Substitutions in a minibinder against exodeoxyribonuclease VII small subunit

The target is the exodeoxyribonuclease VII small subunit of a Clostridiaceae bacterium.

Target sequence: MKKEKSKLEELIIDKEPESFQKALDEIAKIVDELESTQNDLERSVKLFKRGSFLNKWAEAYLNEMEEEIKKITDSEV

Starting minibinder: SKKKKKKRYLKEFKKYAKRLRKTERRVDRLIAAAPSGSEIARQARRKRRAVRALLRPAEERIEELEEELEEEED

Co-folded model of the target and the binder:
Amino acid sequence: MKKEKSKLEELIIDKEPESFQKALDEIAKIVDELESTQNDLERSVKLFKRGSFLNKWAEAYLNEMEEEIKKITDSEV
Amino acid sequence: SKKKKKKRYLKEFKKYAKRLRKTERRVDRLIAAAPSGSEIARQARRKRRAVRALLRPAEERIEELEEELEEEED
């Protein structure tokens, strides 16, 4: 198995996060790195790619939760 | 060239900013539809905060690159 540090340096764009909270935590770290490495455009693109994937993943989670809540609310009324 | 690389990066940043803005609008709708004080509303607001936090540096990078490219174009 390859080292985790090597994967972090390559930034695995489409690796699914372990949870919704972990996805948001990773986005915060991405923002911190973006603010400190503004001169590295190639790194910035990779960071935005990862952030975009995490946002899309977290959005799908919230959409499913909302749909389930709507169904429960409609059934109970 | 360096100018061509900047144009490529500008397109990438615009692509991600556009996706983030679309996501922000969707999250706003989810927050409005979710029950007030619910866990999903709370998590949706956290998601919106994360989206906005990414948008800020993305828009700054776009603005900087556009200014640099305009100064470099004839």
């Amino acid at each position: 198995m390859k080292k985790e540090k090597s994967k972090l340096e390559e930034l695995i764009i489409d690796k699914e996060p372990e949870s919704f909270q972990k996805a948001l935590d990773e986005i915060a770290k991405i923002v911190d790195e973006l603010e400190s490495t503004q001169n590295d455009l190639e790194r910035s693109v990779k960071l935005f790619k990862r952030g975009s994937f995490l946002n899309k993943w977290a959005e799908a989670y919230l959409n499913e939760m909302e749909e389930e809540i709507k169904k429960i609310t409609d059934s109970e009324v | 060239s360096k100018k061509k690389k900047k144009k490529r990066y500008l397109k990438e940043f615009k692509k991600y900013a556009k996706r983030l803005r679309k996501t922000e609008r969707r999250v706003d709708r989810l927050i409005a539809a979710a029950p007030s004080g619910s866990e999903i509303a709370r998590q949706a607001r956290r998601k919106r905060r994360a989206v906005r936090a990414l948008l800020r540096p993305a828009e700054e990078r776009i603005e900087e690159l556009e200014e640099e490219l305009e100064e470099e174009e004839d």

Every structure and binding outcome described here is computed, not measured.

The first step makes F13->P/I40->F in the binder. F13, in helix 1, rests against target S44, V45 and F48, and I40, in helix 2, against target M65 and I69. The variant is a poorer predicted binder, and its placement on the target is uncertain. Proline removes an aromatic contact and tends to break helices, making it the likelier cause, although the two effects cannot be separated.

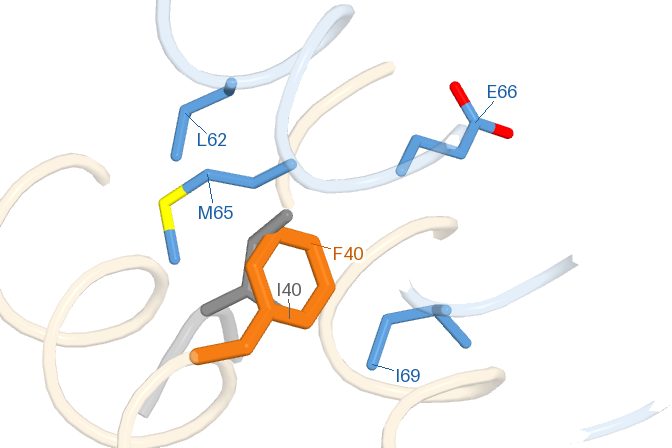
I40->F near target L62, M65, E66 and I69, with the old side chain in gray, the new one in orange and target residues in blue. These views use one predicted model apiece and draw its polar contacts as dashes; the text counts only contacts that most of the models share.

Step 2 returns to the starting design with A33->L/I40->V. A33, in helix 1, has no consistent target contact, while I40 meets target M65 and I69. Predicted binding is essentially unchanged, and the starting design remains the current lead. V40 keeps the same partners and L33 only grazes target I69, suggesting that a smaller branched side chain can serve at position 40.

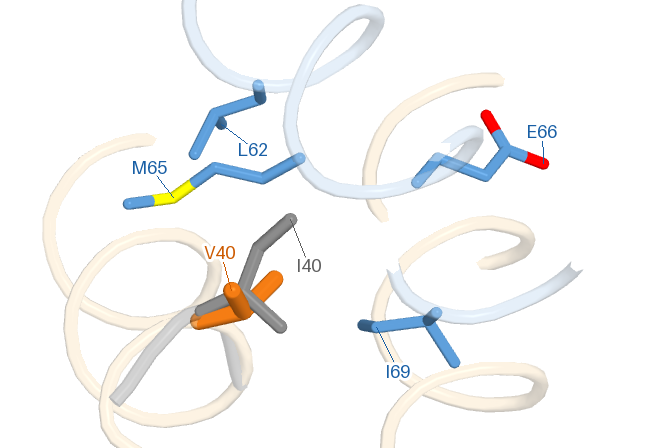
I40->V with target L62, M65, E66 and I69.

In step 3, A58->P replaces a helix 2 alanine that lies against target F48. The substitution is predicted to destabilize the complex, and no reliable binding mode emerges. A second proline directly after binder P57 may distort the helix where it meets the aromatic ring.

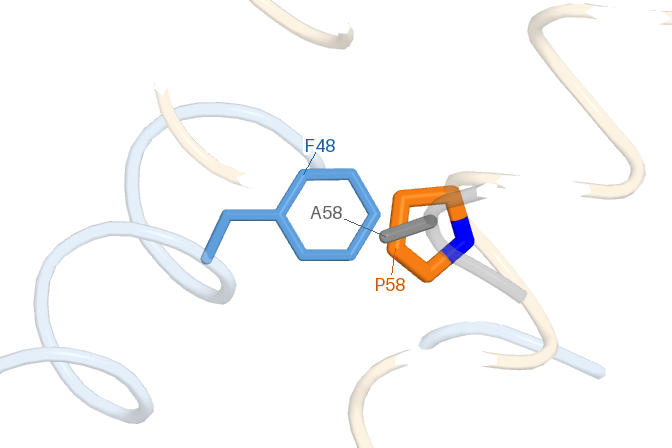
A58->P beside target F48.

Step 4 combines F13->L/L54->W. F13 contacts target S44, V45 and F48, and L54, in helix 2, contacts target I27 and V31. This design is expected to be a weaker binder and cannot be positioned with confidence. Both new residues are hydrophobic, so shape may be the difficulty: leucine covers less surface than phenylalanine, and tryptophan may be too large for its site.

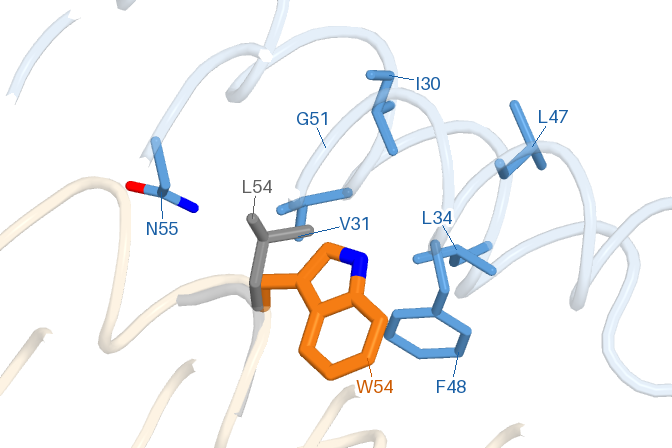
L54->W, overlaid on the earlier design's pose, among target I30, V31, L34, F48 and N55.

Step 5 revisits the alanine facing target F48 with A58->K. The variant is predicted to bind worse, again without a dependable arrangement of the two chains. Lysine suits helices but is long and charged. Taken with the proline result, this suggests that the site prefers a small, nonpolar, helix-forming residue.

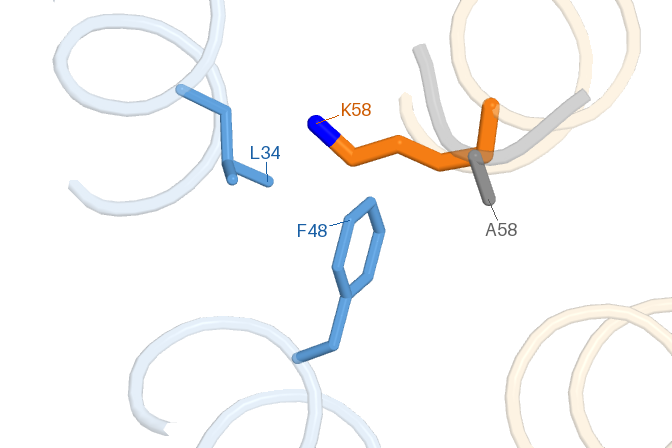
A58->K, overlaid on the earlier design's pose, near target L34 and F48.

Step 6, R26->A, shortens a helix 1 arginine that only brushes target E59 and N63. The result is a poorer predicted binder whose position on the target is unresolved. Such light contacts do not readily explain the loss, but the positive charge may help by attracting the acidic patch around E59.

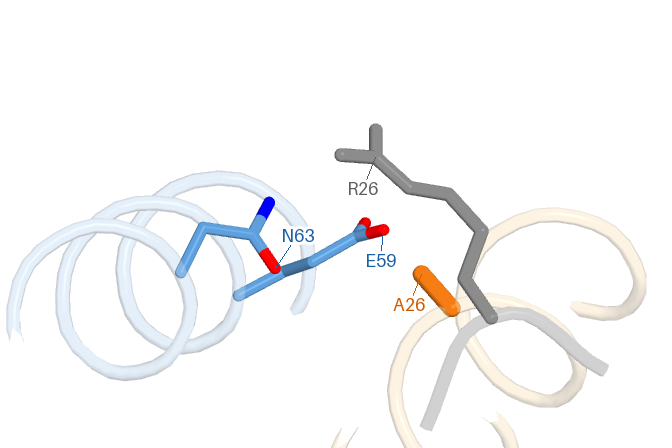
R26->A, overlaid on the earlier design's pose, opposite target E59 and N63.

Step 7 alters helix 2 with K47->A/P57->A. K47 lies against target F20, A58 and L62, and P57 against target F48. The pair is predicted to stabilize the complex, and this design becomes the current lead. A47 retains only target F20, while A57 touches L34 as well as F48. Binder L54 exchanges target I27 for F48, binder R61 also reaches F48, and binder T23 meets E59. Removing a charge from nonpolar surroundings and removing a mid-helix proline could each help, and neither is tested alone.

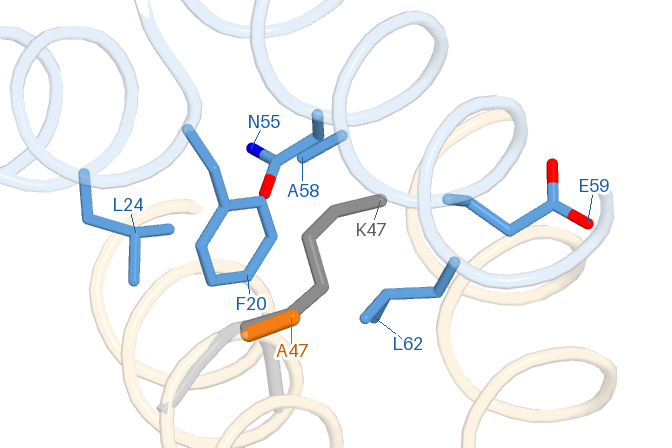
K47->A with target F20, L24, A58 and L62.

In step 8, R19->E reverses a charge in helix 1. R19 lies close to the similarly charged target K56 and, in the starting model, hydrogen bonds to target S52. The variant is a better predicted binder and takes over as the current lead. E19 hydrogen bonds to S52 and rests against K56, forming a salt bridge with it, although binder T23 loses target E59. Turning repulsion into attraction is the likely source of the gain.

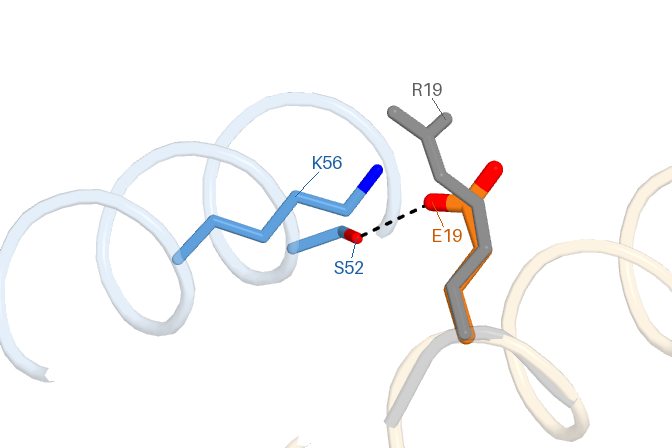
R19->E next to target S52 and K56.

Step 9 introduces E12->I/A50->I. E12, in helix 1, touches target V45, and A50, in helix 2, touches target I27. The design is predicted to bind worse than the current lead. I12 keeps V45 and I50 adds target L24, but contacts shift elsewhere: binder T23 gains a hydrogen bond to target N55, while binder V27 and V51 lose target E59 and N55, respectively. The added bulk may disturb how the helices settle, though neither substitution can be singled out.

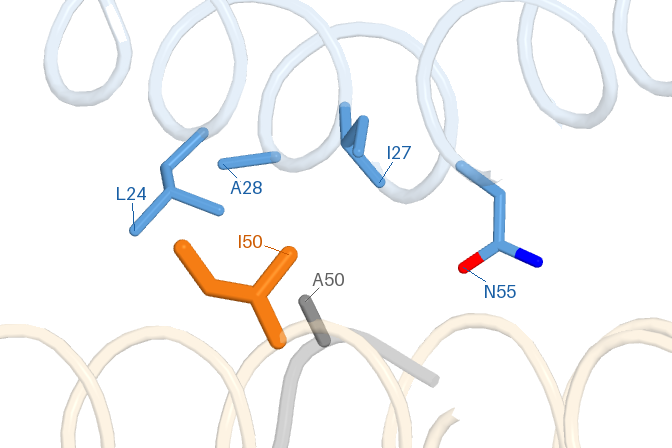
A50->I among target L24, I27, A28 and N55.

Step 10 makes K5->R/L30->I in helix 1. K5 has no persistent target partner, and L30 contacts target L62. The variant is expected to be a stronger binder, so both substitutions are carried forward. R5 still lacks a steady partner and I30 still meets L62. In helix 2, binder E39 and A44 now reach target M65 and L62, respectively, while binder E19 lies less snugly against K56. A subtle repacking is possible, but the substituted residues' own contacts do not explain the gain.

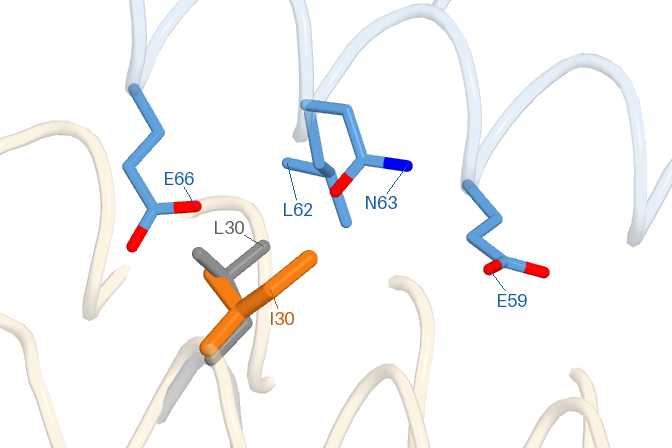
L30->I near target E59, L62, N63 and E66.

Step 11 is R26->Y. In the current lead, R26 lies against target E59 and forms a salt bridge with it. The substitution is predicted to destabilize the complex substantially. Y26 still touches E59, and binder T23 gains a hydrogen bond to it, but the salt bridge disappears, as do the target contacts of binder E12, E39 and A44. Since alanine also fares poorly here, charge probably matters more than bulk.

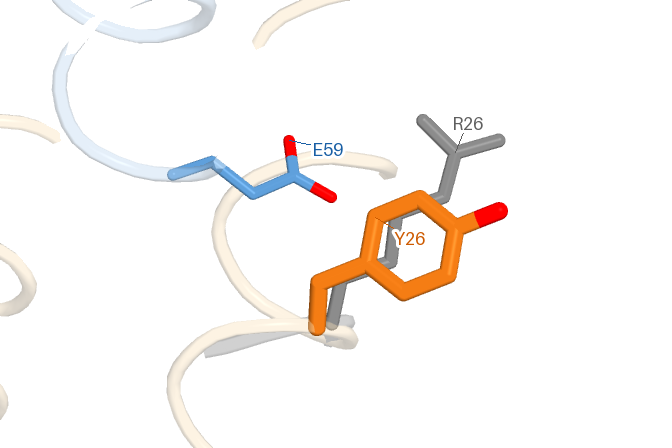
R26->Y facing target E59.

Step 12 pairs Y9->V/A47->I. Y9, in helix 1, covers target L41, E42 and V45, and A47 touches target F20. This is a much poorer predicted binder. V9 loses E42, while I47 adds L62. Binder R26 turns from target E59 toward N63 and E66, and the salt bridge between binder E19 and target K56 breaks. Losing the aromatic ring at position 9, crowding position 47, or both may shift the binder.

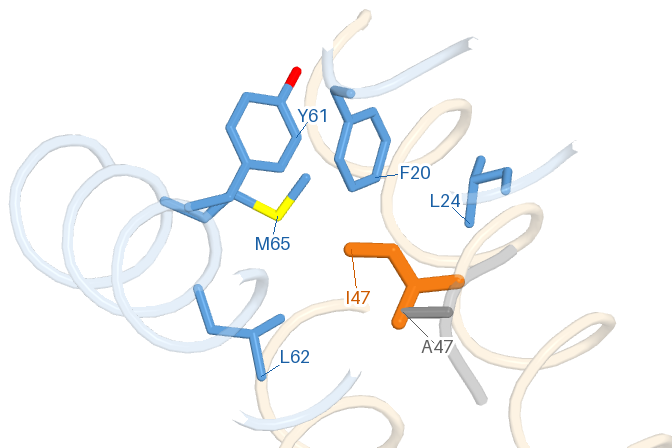
A47->I among target F20, L24, Y61, L62 and M65.

In step 13, A47->P/L54->K changes two helix 2 residues. A47 meets target F20, and L54 now sits against target V31, F48 and G51. The variant is predicted to bind far worse and yields no trustworthy docked structure. Either a proline within the helix or a charge in this hydrophobic patch could account for that.

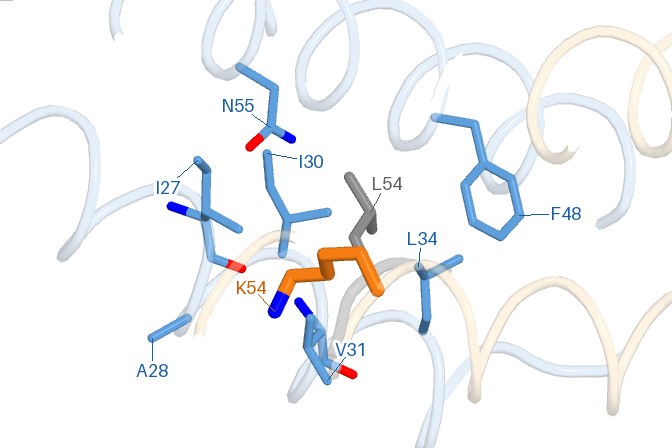
L54->K, overlaid on the earlier design's pose, among target I27, V31, L34 and F48.

Step 14, F13->Q, replaces the ring lying across target L41, S44, V45 and F48. The design is expected to be a much weaker binder, and its placement is uncertain. Glutamine is compatible with a helix, so the loss probably reflects a polar group replacing a broad nonpolar contact. This agrees with the earlier proline and leucine variants, although each carried a second substitution.

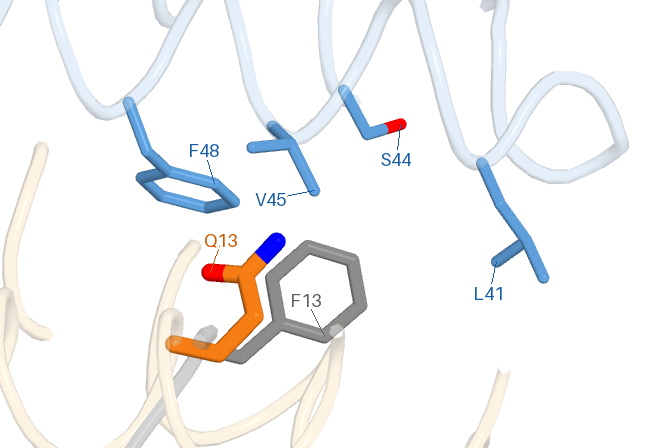
F13->Q with target L41, S44, V45 and F48.

Step 15 makes L20->V at a helix 1 position that touches target N55. The variant is a poorer predicted binder. V20 contacts target S52 instead, and binder E19 moves closer against K56, but binder A57 loses target F48. The shorter side chain probably fills less of the space between the chains.

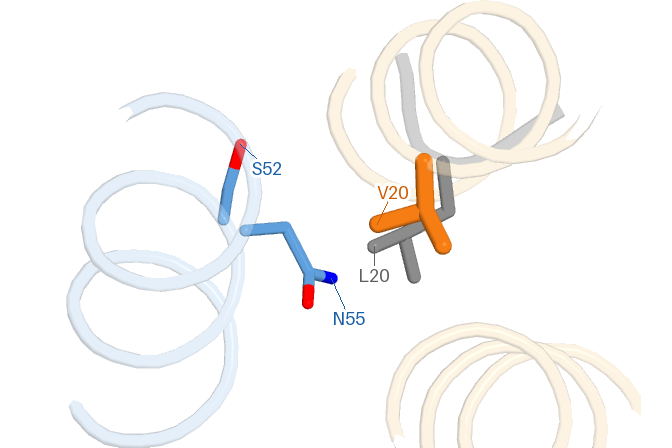
L20->V near target S52 and N55.

Step 16, L20->F, replaces the same leucine beside target N55. This design is predicted to bind better and becomes the current lead. Binder F20 contacts target F48 and S52. Binder L54 gives up F48 and regains target I27, and binder E12 loses target V45. Unlike valine, the ring reaches F48, and this aromatic contact likely explains the gain.

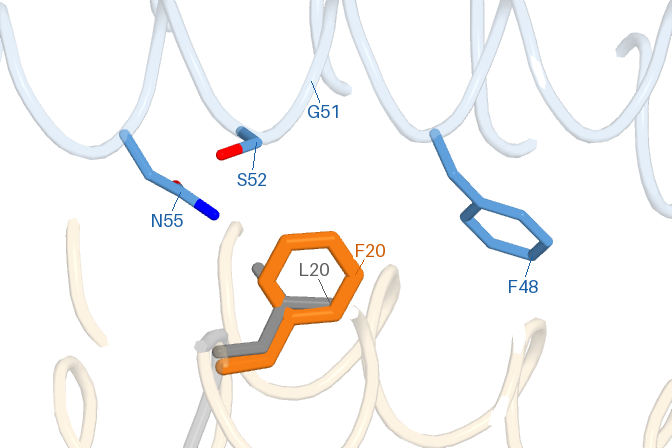
L20->F with target F48, G51, S52 and N55.

The step 16 design is the best overall. It carries K5->R/R19->E/L20->F/L30->I/K47->A/P57->A, has a confidently modelled interface and is predicted to bind far better than the starting design.

Final minibinder: SKKKRKKRYLKEFKKYAKEFRKTERRVDRIIAAAPSGSEIARQARRARRAVRALLRAAEERIEELEEELEEEED

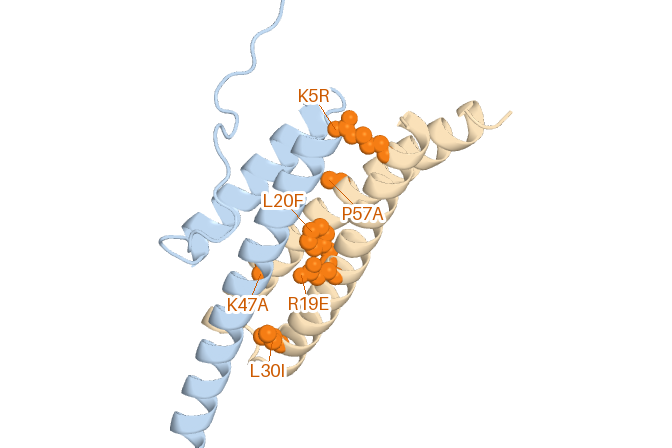
The final complex, with the target in pale blue, the binder in pale orange and side chains that differ from the start as orange spheres.

The predictions favor a binder that surrounds target F48 and covers the nonpolar surface beside it. On helix 1, this means aromatic residues: binder F13, Y16 and F20 meet target F48, and binder Y9 covers target L41 and V45. Single substitutions support the rings at positions 13 and 20. On helix 2, the favored side chains are small or aliphatic: alanine at 47, 50, 57 and 58, leucine at 54 against target I27 and V31, and isoleucine or valine at 40 against target M65 and I69. Of these, only position 58 is tested alone. Complementary charges complete the interface, with binder E19 opposite target K56 and binder R26 opposite target E59.

The predictions disfavor proline in the contacting helices, polar or charged replacements at binder positions 13, 54 and 58, a shorter side chain at 20 and loss of the positive charge at 26. Added bulk at 47, 50 and 54 also warrants caution, since every design carrying it is a poorer predicted binder, even where the larger residue gains a contact.